# Minibinder interface with a DUF423 domain-containing protein

The target is a bacterial DUF423 domain-containing protein.

Target sequence: MVKKFYTLGAFFAGLAVATGSFGAHGLQKMVPIERVGAWEKAVRYQMYHAFALFFVAWAIDKWAEQERTLTSAGWSFVAGIMLFSGSVYIRVFTGDLQTEYTTFFNPAYITPLGGVMMVVGWGLLMWGVWQAKE

Starting binder sequence: SALDEAPKVNQKAIAEEIKEVLDMAVDAGIMSKKEAKEILDLAQNPDDPFGYFDAFDKGMKIYAKSSPEKLQKFADLYDEAI

This is the structural model for those sequences.
């Protein structure tokens, strides 16, 4: 799990840099400025939780007896990035669809689920580290 | 020691974040106050860190049955709060 979470952390961090550069230089030519702000928040939260994956990888290596809890925190962060930041990226391009009622898969309904999953990840990480023996 | 008290403060902060989201769900009509309390109690299980997932599963089952009107109200509340 250690190598996997380091690799995922590096992947999401690199992607956040590329996505953020697009937001600064390309996106503002394609969508209203209000959506650029939402995009930038999604990039910022993605970067935070990419770094959290680095910490999870380090913590699993340090406190192997807590691997189950810490691994669960790591996957909660991955799910949180995909659901929160992923849904916001989609919403930036499909904003008009939110005013037309559609199926349950409206990305606006997914964003809160991503946010909750991030919070769960932090709760699991705190618990795993607190329970660890030094 | 000070380290022994830090997890309690942090655990309270996590519970407050979860409660804020649950309160929005209640305000949107997605769930009752009783259901929100049951979910919060699952998330705060001091003996089982995986209580968060039990809480999420219960909340998701209620969320998935909600009408589009209630889901939209909740999404609007959430977007305003963040």

All structures and binding outcomes described here are computed predictions, not measurements.

## The aromatic face of helix 3 and its partners

The F53G/F74V variant is predicted to bind the target far worse than the starting design, which serves as the reference. In that design, binder F53 in helix 3 lies against target S72, V120 and L124, and F74 in helix 4 rests on target P112. The variant has no reliable placement on the target. Glycine removes a ring and tends to loosen a helix, while valine has a shorter reach, so either mutation could be responsible.

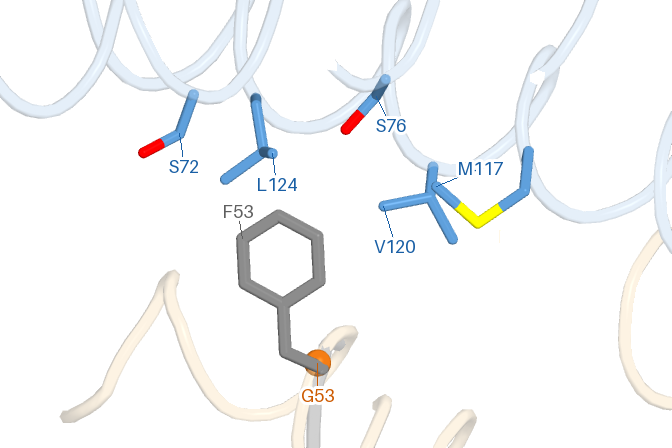
F53G near target S72, V120 and L124, with the old side chain in gray, the new residue in orange and target residues in blue. These views use one predicted model apiece and draw its polar contacts as dashes; the discussion ignores those that don't recur across predictions.

In the L3I/F50N variant, the modelled association is weaker than in the reference. Binder I3 in helix 1 meets target W130 more fully than L3 does, and A6 joins it. However, N50 in helix 3 gives up the phenylalanine's contacts with target R68 and T69, while binder Q11 leaves target M126 and P49 leaves T69. The small amide is probably a poor substitute for a broad ring.

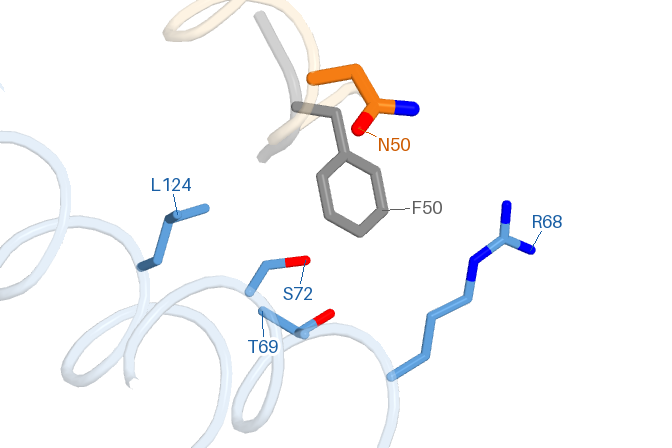
F50N with target R68, T69, S72 and L124.

Adding F56I/P68V to the binder is expected to make binding much weaker. In the reference, F56 in helix 3 covers target V116 and M117, and the backbone of binder P68 in helix 4 hydrogen-bonds to target Y109. No dependable complex emerges for the variant. Both replacements branch close to the backbone, which helices tolerate less well, and isoleucine may leave part of the ring's space empty.

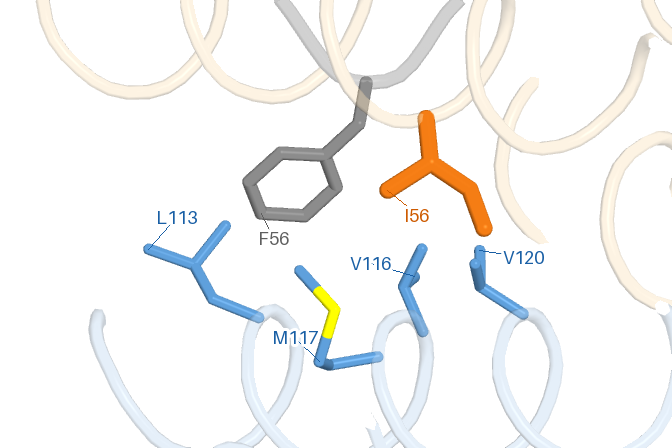
F56I laid onto the earlier design's pose, with target L113, V116, M117 and V120.

Variant Y52W/D79E shows a large predicted loss in affinity. Binder Y52 in helix 3 normally sits over target V120, G123 and L124, and D79 in helix 4 forms a salt bridge with target R91. The variant's position on the target is uncertain. Both mutations keep the chemical class but add size, so a crowded ring or a displaced charge could explain the loss.

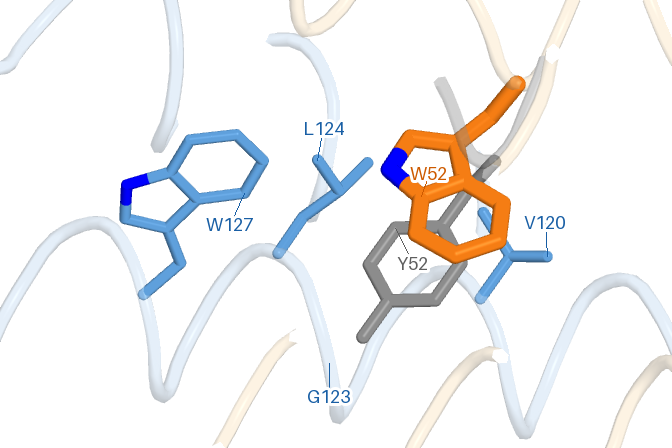
Y52W with target V120, G123, L124 and W127.

## Helix 4 and the edges of the interface

The F74V/D79Q variant is predicted to bind far worse. It shrinks the binder's ring on target P112 and neutralizes the partner of target R91, and no convincing bound arrangement results. Glutamine can hydrogen-bond but cannot form a salt bridge. F74V also accompanies the large loss with F53G, which casts suspicion on it without isolating its effect.

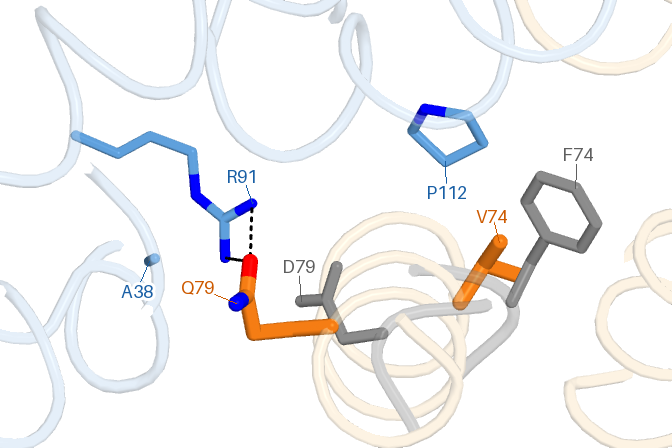
D79Q and F74V with target A38, R91 and P112.

With D4E/P7A, the computed association is much weaker than in the reference. In binder helix 1, E4 settles against target W130, which D4 only grazes, and A7 keeps the proline's contact with that residue. Farther along, binder I14 loses target V119. The helix may have shifted, but these modest changes do not account for so large a drop.

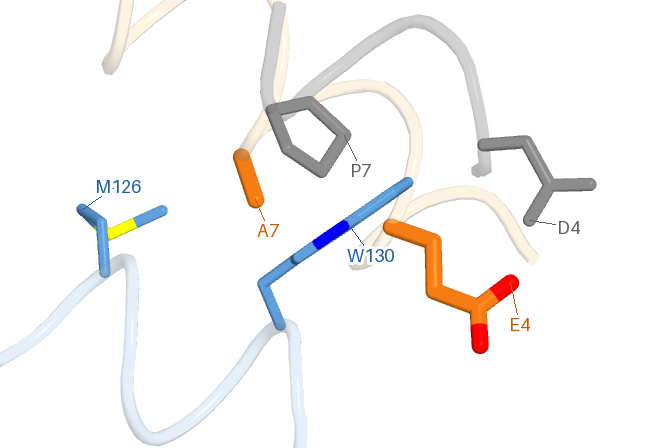
P7A and D4E with target M126 and W130.

Introducing P49V/Y63F should, by prediction, weaken binding greatly. In the reference, P49 in binder helix 3 touches target T69 and W127, while Y63 leans on target L113 and hydrogen-bonds to the backbone of Y109. The variant cannot be placed with confidence. Phenylalanine lacks the hydroxyl for that bond, and losing proline may alter the start of the helix. Their effects cannot be separated.

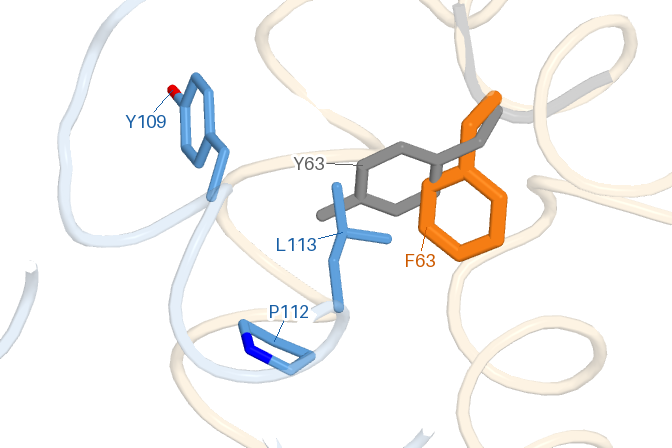
Y63F laid onto the earlier design's pose, with target Y109, P112 and L113.

## Contacts around target S72, Y109 and P112

Variant F53Y/P68E gives a predicted gain in affinity and becomes the reference. Binder Y53 keeps the ring contacts with target S72, V120 and L124, and adds hydrogen bonds to target S76 and the backbone of S72. Binder E68 lies against target Y109 and hydrogen-bonds to it, replacing the proline's backbone bond, and binder F50 gains target L124. Tyrosine plausibly suits a patch where serines border hydrophobic residues, although either mutation may contribute.

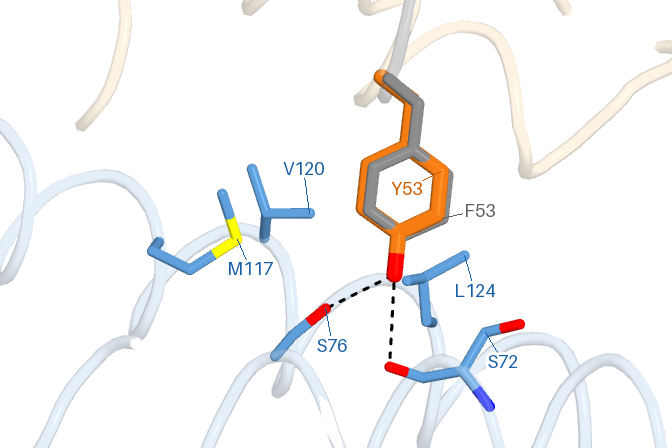
F53Y with target S72, S76, M117, V120 and L124.

The L3G/Y78V variant is modelled to bind far worse than this new reference. Binder L3 only brushes target W130, whereas Y78 in helix 4 spreads over target T111 and P112. The variant yields no trustworthy pose. Losing the tyrosine's broad surface is the likelier cause, though glycine could also fray helix 1.

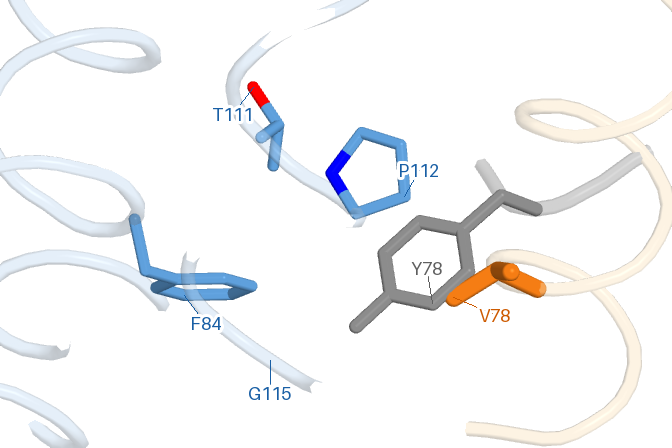
Y78V with target F84, T111, P112 and G115.

In the P7R/E68A variant, the predicted association is about as strong as in the reference, which is kept. Binder R7 reaches target M126 as well as W130. A68 loses the glutamate's side-chain interactions with target Y109 but bonds to it through the backbone. Either the glutamate is dispensable or the arginine's longer reach offsets its removal.

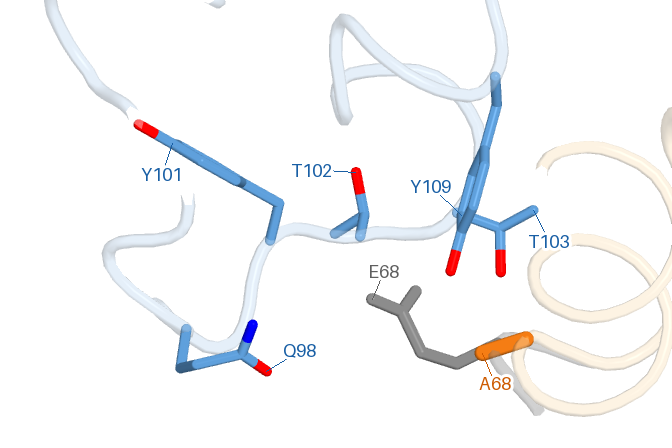
E68A with target Y101, T102 and Y109 among the surrounding residues.

## Helix 1 and the outer aromatic contacts

Adding P7F/M60L is expected to tighten binding, and both mutations join the reference. Where binder P7 touches only target W130, F7 nestles against M126, W127 and W130. L60 in helix 3 keeps the methionine's contact with target L113. A phenyl ring suits a cluster of methionine and tryptophans and is the more visible explanation, but the less flexible leucine may also help.

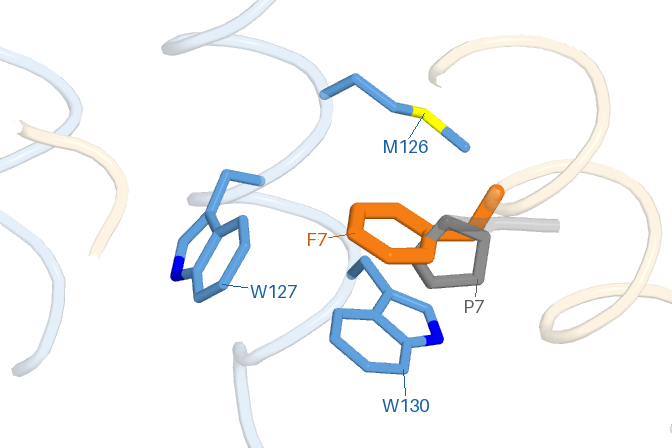
P7F with target M126, W127 and W130.

Variant E17D/F74Y brings a large computed loss in affinity. In binder helix 1, the shorter D17 nearly loses the glutamate's contact with target V119. Y74 still rests on target P112, but its hydroxyl finds no target partner, and binder F56 slips away from target L113. Reduced coverage or an unsatisfied polar group could each carry a cost.

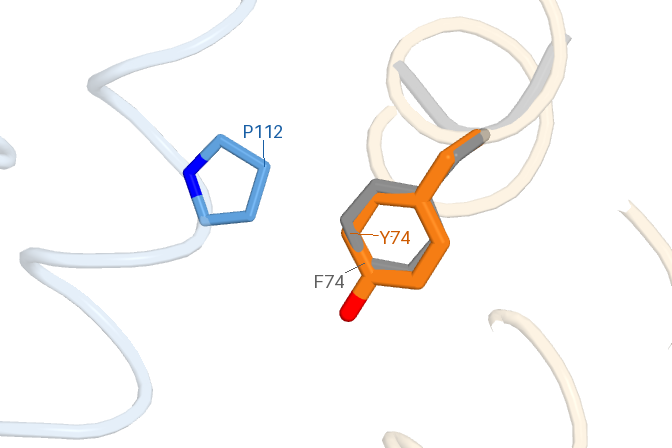
F74Y beside target P112.

The N10I/F50E variant is predicted to bind worse. Binder I10 in helix 1 touches target M126 just as N10 does. E50 abandons the ring's contacts with target R68, S72 and L124, and forms no lasting salt bridge with the arginine. Binder F7 also loses target W127, and I14 loses V119. Together with F50N, this suggests that position 50 needs nonpolar surface more than polarity or charge.

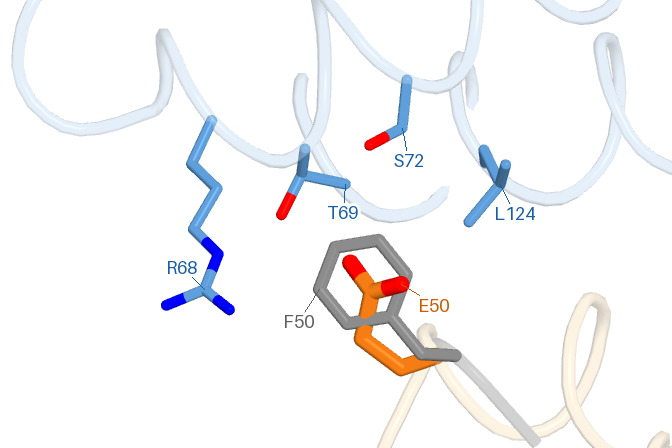
F50E with target R68, T69, S72 and L124.

With F7Y/E68D, the modelled association is about as strong as in the reference, so neither mutation is carried forward. Binder Y7 preserves the contacts with target M126, W127 and W130. D68 stays against target Y109 and makes backbone and side-chain hydrogen bonds that E68 lacks in the current reference. Either ring seems to fit at position 7, and the extra bonds bring no evident net benefit.

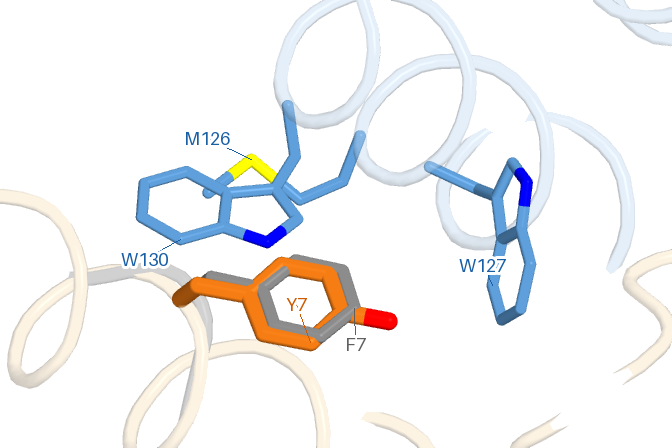
F7Y with target M126, W127 and W130.

Introducing F7L/Y78F is expected to weaken binding sharply. Binder L7 retains target W130 but loses M126 and W127, while F78 keeps target T111 and P112 and adds F84. Binder Q11 gains target M126, yet I14 loses target V119, F50 loses S72 and F56 loses L113. These scattered changes suggest that the binder sits differently, whether from the smaller residue at 7 or the missing hydroxyl at 78.

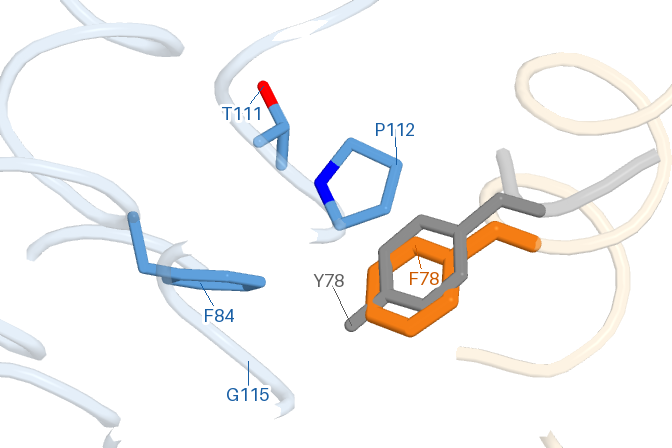
Y78F with target F84, T111, P112 and G115.

Variant I14L/E17K leaves predicted affinity about unchanged, and the reference stands. In binder helix 1, L14 keeps target V119 and W122 but loses G123, and K17 no longer holds the glutamate's contact with V119. That contact therefore seems dispensable, which points tentatively to F74Y as the main cause of the loss with E17D/F74Y.

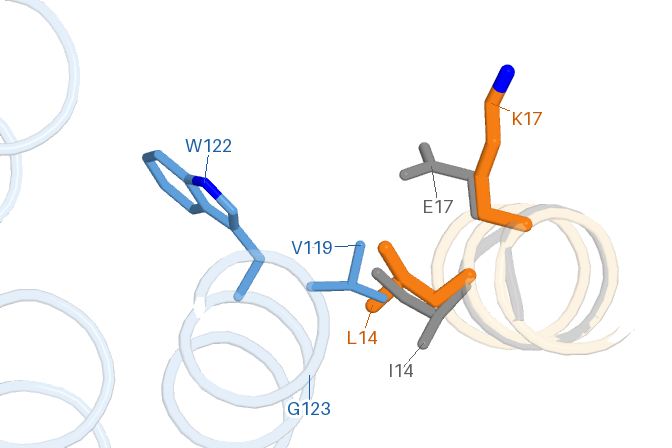
I14L and E17K with target V119, W122 and G123.

The L3E/N10G variant is predicted to bind better and becomes the reference. Binder E3 only skims target W130, as L3 does, and G10 gives up most of the asparagine's contact with target M126. Next to it, binder Q11 gains hydrogen bonds to target W127 and the backbone of G123. Removing a side chain may let helix 1 settle so that Q11 can reach these partners, though a contribution from E3 cannot be excluded.

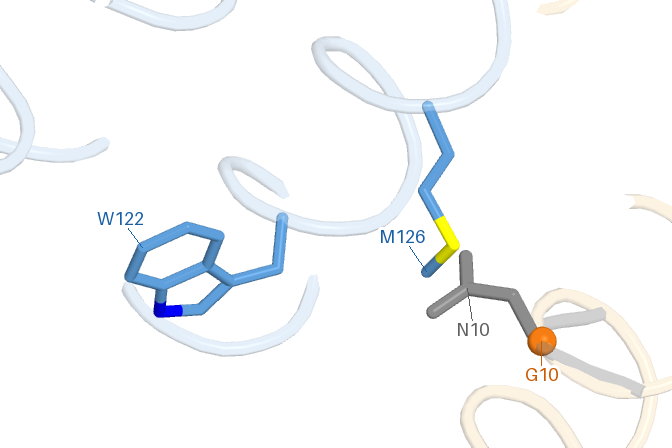
N10G with target W122 and M126.

## What the target wants from a binder

The best design carries L3E/P7F/N10G/F53Y/M60L/P68E. It is predicted to bind far better than the starting design, with a confidently modelled interface.

Final binder sequence: SAEDEAFKVGQKAIAEEIKEVLDMAVDAGIMSKKEAKEILDLAQNPDDPFGYYDAFDKGLKIYAKSSEEKLQKFADLYDEAI

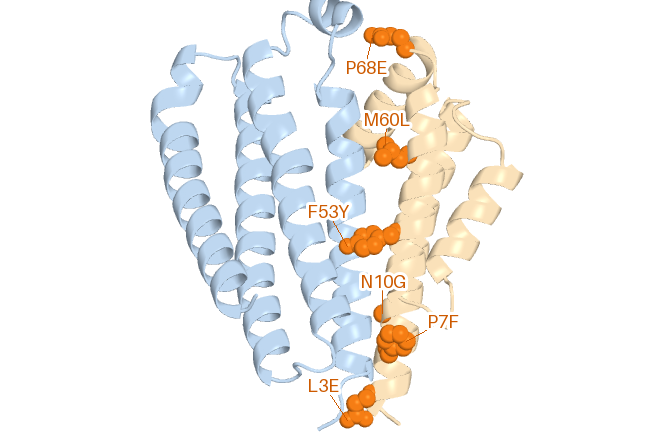
The final complex, with the target in pale blue, the binder in pale orange and side chains that differ from the start as orange spheres.

The predictions favor an aromatic face on binder helix 3. F50, Y52, Y53 and F56 cover the largely hydrophobic target surface around V116, M117, V120 and L124, and the hydroxyl of Y53 engages target S72 and S76. Binder L60 and Y63 extend this face to target L113 and the backbone of Y109.

In helix 4, they favor F74 and Y78 over target P112 and aspartate at 79 opposite target R91, while binder position 68 appears more permissive. In helix 1, they favor phenylalanine or tyrosine at 7 against the target's tryptophans, an aliphatic residue at 14, and Q11 as a hydrogen-bond partner, perhaps aided by glycine at 10.

Because mutations come in pairs, the cautions apply to individual positions only by inference. The predictions argue against small polar or acidic residues at binder 50, shrinking the rings at 53, 56, 74 or 78, and changing D79. Even the conservative Y52W, Y63F, F74Y and Y78F occur in variants with large predicted losses, so a similar side chain should not be assumed to fit.